Interviewer: The target is 6-carboxy-5,6,7,8-tetrahydropterin synthase from Actinomycetota, with this sequence: MKLTITASIHARWGHRVDNLIHTHAWTVEATLEGPLDSKKVYPADDLEKILTDAVEPWSGHYLTKKDVGIWKGYKPLIWTKEPTVEEITRNLWNHLSKKVPTLIGVSLIESSEFDRCRKVSLTKK

The starting minibinder is: RSQGFAKDFEVKGRPVLLPFEGGDDEELDAFQRARTPEEAARALIEAARNQPAARRLSPESVEQARAVLEALR

A model of the two together, with the target as the first chain:
């Protein structure tokens, strides 16, 4: 048996997929594991800061393969791969796994204007 | 605040952004399915004509849609 801790943060950025630009309120979740006898699996405030710092460069931008101009004050931030929710989740995993070796999961939740929420999760086997 | 949508198209060799803010689910679906700048602009203008008082498309969205149609003449 192992203990797990999940921290989450909220942030806002945009992304462009198939010539459609959205901005969303996003929830980023990361899950770490530790031994069953852990006093703390990981300091929660430190994990929250790691998550916040990971997405901070995206603030005020829309992630995109193509610069199509400034939209609602959001500037393009160029990616080499199409910034789908899945690709953003993979990007977060790659970044976070280097900082936190005990990482076992990352989830990205996008909220839409019409009360639809979509969640993509990447978990370690 | 408000979440927003935009589509981009090439019009006379330049990227043009059509913002869509407001409207209902049917109007948003029509806008998202548009394949040409003309189709997208017409979806915006039709949505503006049918708007209930509870939600309105921004004047910027409608103004940009009219500009696109004029540019395509």
């Amino acid at each position: 048996m192992k203990l797990t801790i999940t921290a989450s943060i909220h942030a806002r950025w945009g992304h462009r997929v198939d010539n459609l630009i959205h901005t969303h309120a996003w929830t980023v979740e990361a899950t770490l594991e530790g031994p069953l006898d852990s006093k703390k699996v990981y300091p929660a405030d430190d994990l929250e800061k790691i998550l916040t710092d990971a997405v901070e460069p995206w603030s005020g931008h829309y992630l995109t393969k193509k610069d199509v101009g400034i939209w609602k004050g959001y500037k393009p931030l160029i990616w080499t791969k199409e910034p789908t929710v899945e690709e953003i989740t993979r990007n977060l995993w790659n970044h976070l796994s280097k900082k936190v070796p005990t990482l076992i999961g990352v989830s990205l939740i996008e909220s839409s204007e019409f009360d639809r929420c979509r969640k993509v999760s990447l978990t370690k086997k | 605040r408000s979440q927003g949508f935009a589509k981009d198209f090439e019009v006379k060799g330049r990227p043009v952004l059509l913002p869509f803010e407001g409207g209902d689910d049917e109007e948003l679906d029509a806008f998202q399915r548009a394949r040409t700048p003309e189709e997208a602009a017409r979806a915006l203008i039709e949505a503006a004509r049918n708007q209930p008082a509870a939600r309105r498309l921004s004047p910027e969205s409608v103004e940009q849609a009219r500009a696109v149609l004029e540019a395509l003449r």

Designer: Every structure and effect described here comes from computational prediction, not measurement.

Interviewer: After D8A+D25P, how well does this binder bind?

Designer: Probably far less well than before. In the starting design, D8 forms a salt bridge with target R16, hydrogen-bonds to N19 and rests against V68, while binder D25 touches target F114. The variant cannot be placed reliably. Alanine removes a charge and proline may disturb the first helix, so either could be responsible. The start remains the working design.

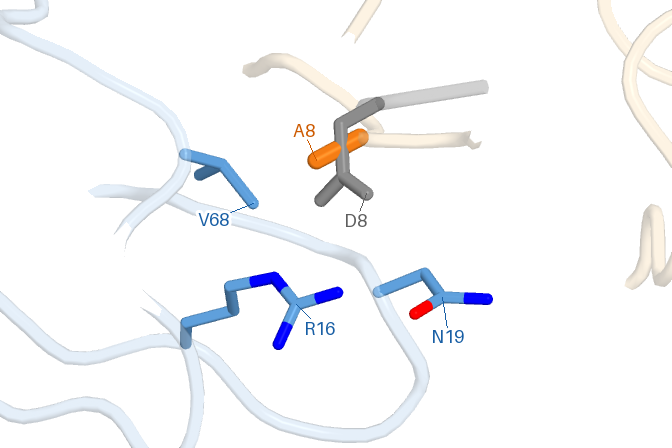
D8A beside target R16, N19 and V68, with the old side chain gray, the new one orange and target residues blue. Each close-up shows one of several predicted models, with close polar atoms joined by dashes; the text goes by what most predictions agree on, which may be fewer bonds.

Interviewer: Evaluate the effect of A6N on affinity.

Designer: Predicted affinity drops sharply, so A6 stays. This first-strand alanine pairs its backbone with target I21 and sets its methyl group against target W71. With asparagine, no dependable complex emerges, suggesting that a larger, polar side chain fits poorly beside that ring.

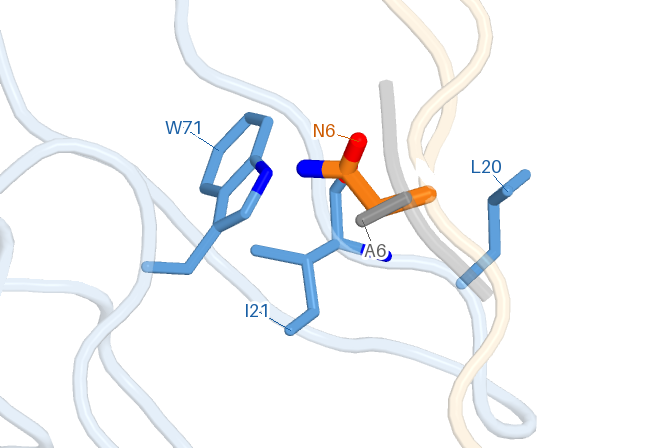
A6N near target L20, I21 and W71.

Interviewer: Would F5M+D24E hurt how the binder sticks?

Designer: No, it's predicted to help, and both enter the working design. F5 lies against target H22, whereas M5 reaches L20 as well, perhaps because a flexible chain follows the surface better than a rigid ring. In the binder's loop, E24 grazes target F114, where D24 has no lasting contact. Their contributions cannot be separated.

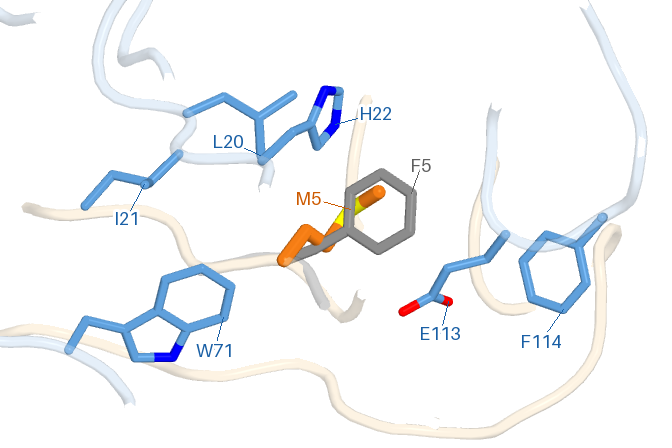
F5M among target residues including L20 and H22.

Interviewer: Does E21M+G23V weaken or strengthen binding?

Designer: It weakens predicted binding, and the pair is set aside. Methionine keeps the second strand's contact with target K72 but lacks glutamate's complementary charge. In the loop, V23 loses glycine's faint touch on target F114. Either change might account for the decline.

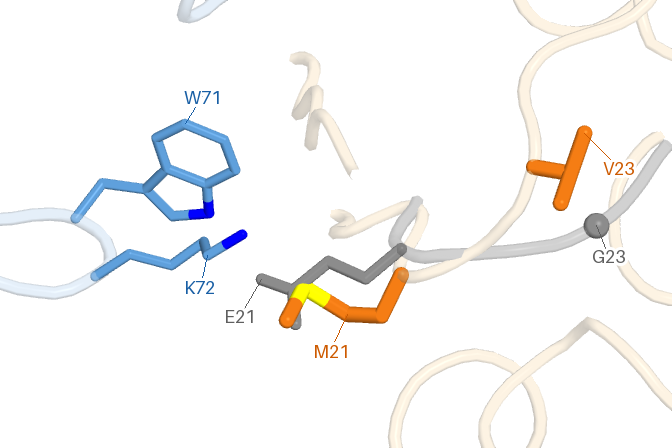
E21M+G23V with target W71 and K72.

Interviewer: How well does it bind after L17F+F31V?

Designer: Probably less well, so neither is kept. F17 extends leucine's contact with target W71 to I21 and V68, while V31 gives up a marginal contact with target L20. Other contacts appear, though binder E21 leaves target K72. The contacts don't readily explain the decline; shrinking F31 might loosen the binder's own core.

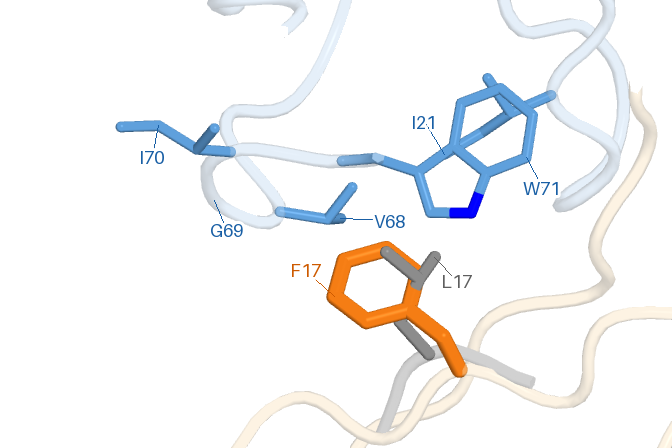
L17F near target I21, V68 and W71.

Interviewer: What is the effect of G4M+D8K on affinity?

Designer: Computed affinity falls steeply, and the working design stands. G4 makes a backbone hydrogen bond to target E113, and D8 pairs with target R16. The variant's placement is uncertain, but lysine would bring a positive charge toward that arginine, and methionine might crowd the strand.

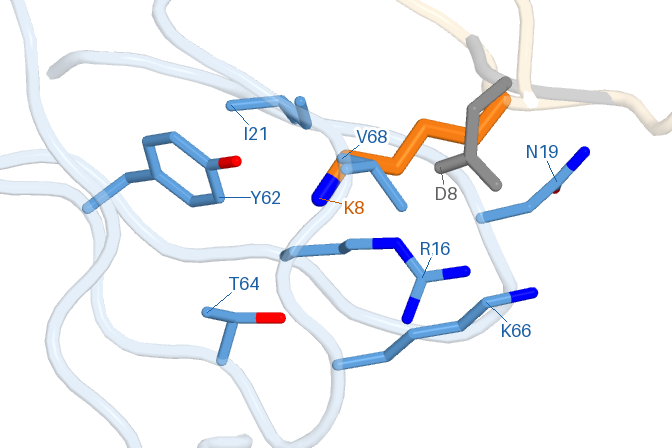
D8K with target residues including R16, N19 and K66.

Interviewer: Would A6V+E21K hurt binding?

Designer: Yes, it's predicted to hurt badly, and both are dropped. A6 and E21 lie against target W71 and K72 respectively, and their replacements yield no trustworthy arrangement. Branched valine may be too bulky for alanine's spot, and the new lysine may repel target K72.

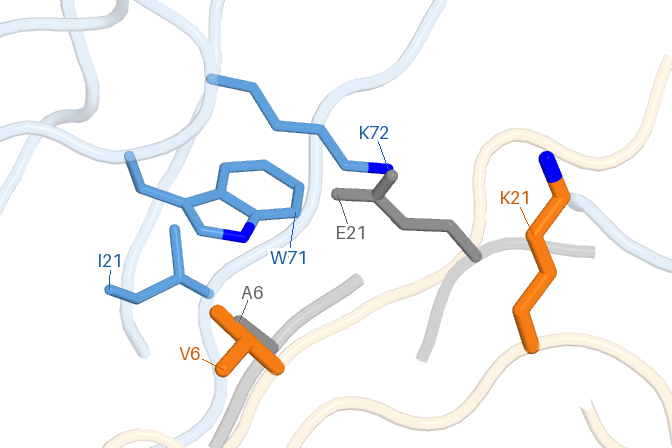
A6V+E21K beside target I21, W71 and K72.

Interviewer: Does G4S+G23V weaken or strengthen binding?

Designer: It strengthens modelled binding, and both are carried forward. Position 4 trades its backbone hydrogen bond to target E113 for contact with W71 and K72, including a hydrogen bond to that lysine. V23 loses the light touch on target F114, and binder E21 and Q32 stop resting against target K72 and L20. Serine's small, polar side chain plausibly suits this spot, though it isn't tested alone.

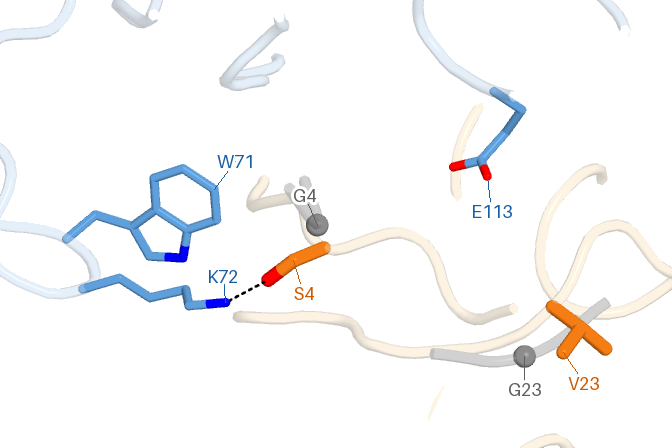
G4S+G23V with target W71, K72 and E113.

Interviewer: After D25I+L28V, how well does it bind?

Designer: Probably better than before, so both join the working design. Going into this trial, neither helix residue holds a steady contact. Now I25 and V28 both meet target F114, and I25 also lies along target R116. Binder D29 gains a salt bridge to that arginine, and Q32 returns to target L20. Covering the aromatic ring with nonpolar side chains may seat the helix better.

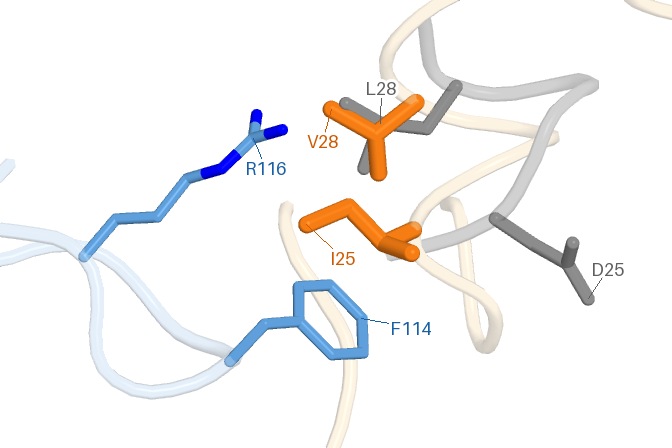
D25I+L28V beside target F114 and R116.

Interviewer: Evaluate the effect of Q3E on affinity.

Designer: No discernible effect is predicted, so Q3 stays. Either side chain touches target E113, and binder Q32 picks up a hydrogen bond to target H22. Bringing two glutamates together seems tolerated here, perhaps because their charges can point toward water.

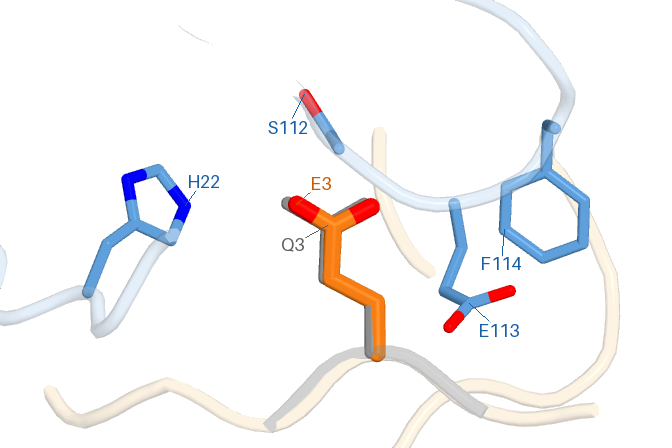
Q3E near target H22, S112, E113 and F114.

Interviewer: Would D8Y+I25R hurt how it sticks?

Designer: Yes, it's expected to hurt, and neither is adopted. Y8 preserves the backbone pairing with target N19 and hydrogen-bonds to K66, but loses the R16 salt bridge. R25 still touches target F114 while putting a positive charge near R116. Binder K7 also leaves target N19. These costs apparently outweigh the gains, which include a salt bridge from binder E10 to target K66.

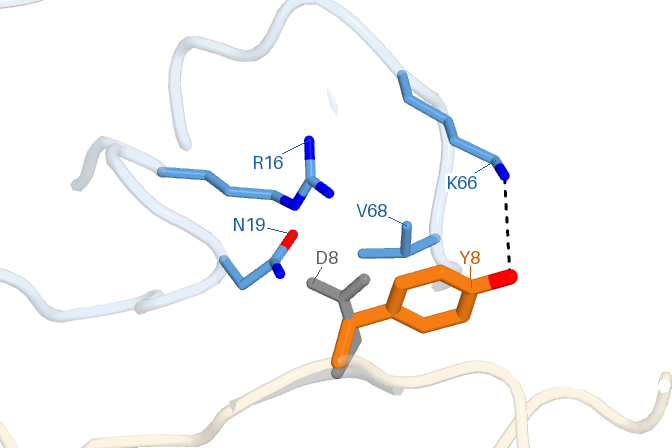
D8Y with target R16, N19, K66 and V68.

Interviewer: Does K7E+D8G weaken or strengthen binding?

Designer: It greatly weakens predicted binding, leaving the working design unchanged. K7 lies against target N19 and L20, next to D8 and its salt bridge. The variant has no convincing bound position. Glycine removes the carboxylate and may loosen the strand, while the charge reversal beside it could add to the damage.

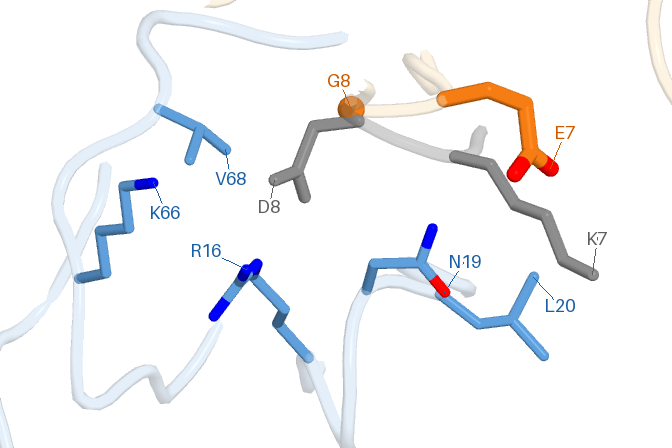
K7E+D8G near target R16, N19 and L20.

Interviewer: How well does it bind after A6N+D8E?

Designer: Probably far less well, so both are discarded. A6 and D8 pair with the target backbone at I21 and N19, and no reliable complex is found once they change. A6N is already very damaging alone, so this says little about whether the longer glutamate could stand in for aspartate.

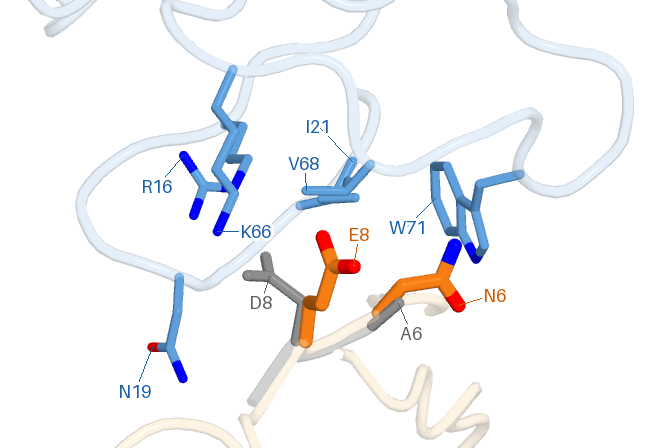
A6N+D8E with target R16, N19, I21 and W71.

Interviewer: What does E24F+I25W do to affinity?

Designer: Predicted affinity is about the same, and the pair is not kept. Position 24 still only brushes target F114, and W25 meets target F114 and R116 as isoleucine does. Binder Q3 gains contact with target F114, but D29 loses its salt bridge. The extra aromatic bulk seems to bring no net benefit.

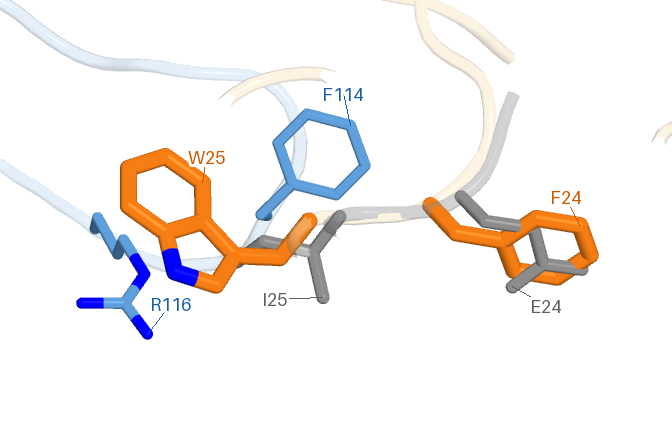
E24F+I25W beside target F114 and R116.

Interviewer: Would P19Q hurt binding?

Designer: No, it's actually predicted to help, and it enters the working design. Proline scarcely reaches target W71, whereas glutamine settles against it, although binder S4 loses its hydrogen bond to target K72. The benefit may come from fuller contact with the ring, or from freeing the second strand of proline's backbone constraint.

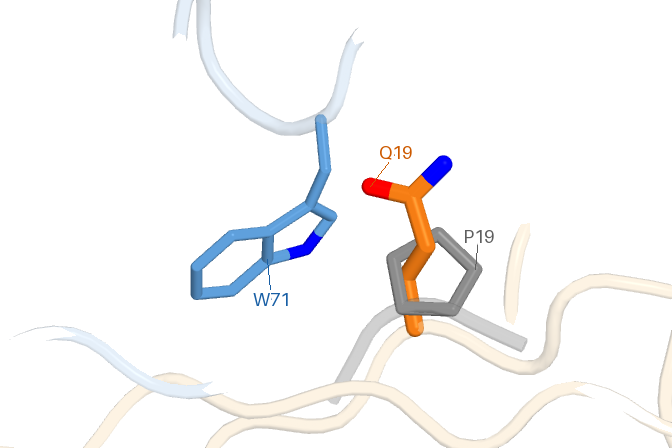
P19Q next to target W71.

Interviewer: Does Q3M weaken or strengthen binding?

Designer: Neither; predicted binding holds steady, and Q3 remains. Methionine exchanges glutamine's contact with target E113 for S112 and F114, apparently an even trade.

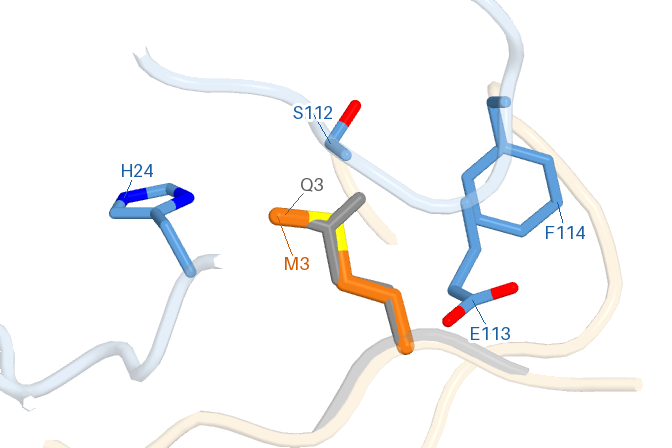
Q3M near target H24, S112, E113 and F114.

Interviewer: Which design comes out best overall?

Designer: The one carrying G4S+F5M+P19Q+G23V+D24E+D25I+L28V, which has a confidently modelled interface and is predicted to bind far better than the start: RSQSMAKDFEVKGRPVLLQFEGVEIEEVDAFQRARTPEEAARALIEAARNQPAARRLSPESVEQARAVLEALR

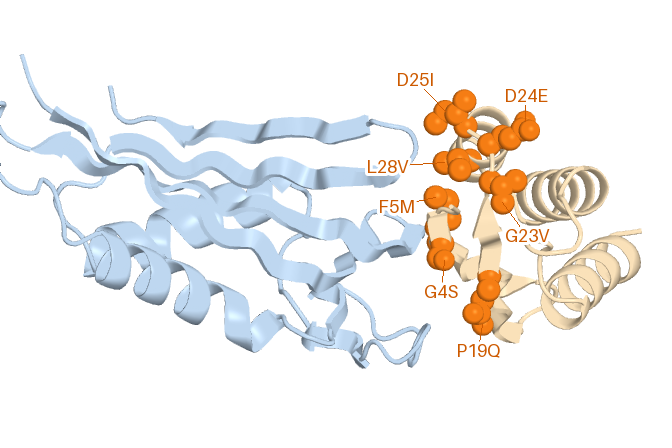
The whole final complex, with the target pale blue, the binder pale orange and side chains that differ from the start as orange spheres.

Interviewer: What does this target want from a binder?

Designer: The predictions favor a strand whose positions 6 and 8 pair with the target backbone at I21 and N19, with a small alanine at 6 against target W71 and an aspartate at 8 for target R16. Alongside them, binder M5 and K7 lay long, flexible chains over target L20.

Around target W71 and K72, they favor a small serine at 4, glutamine at 19 and glutamate at 21, which forms a salt bridge with the lysine in the final design. On the helix, nonpolar I25 and V28 cover target F114, acidic D29 pairs with target R116, and Q32 meets target L20. Of the retained substitutions, only P19Q is tested alone, so the others are supported as pairs.

Position 3 tolerates glutamate or methionine without gain, and aromatics at 24 and 25 together add nothing evident. The predictions argue against enlarging A6 and, on the evidence of paired substitutions, against replacing D8 or placing positive charges near target R16, K72 or R116.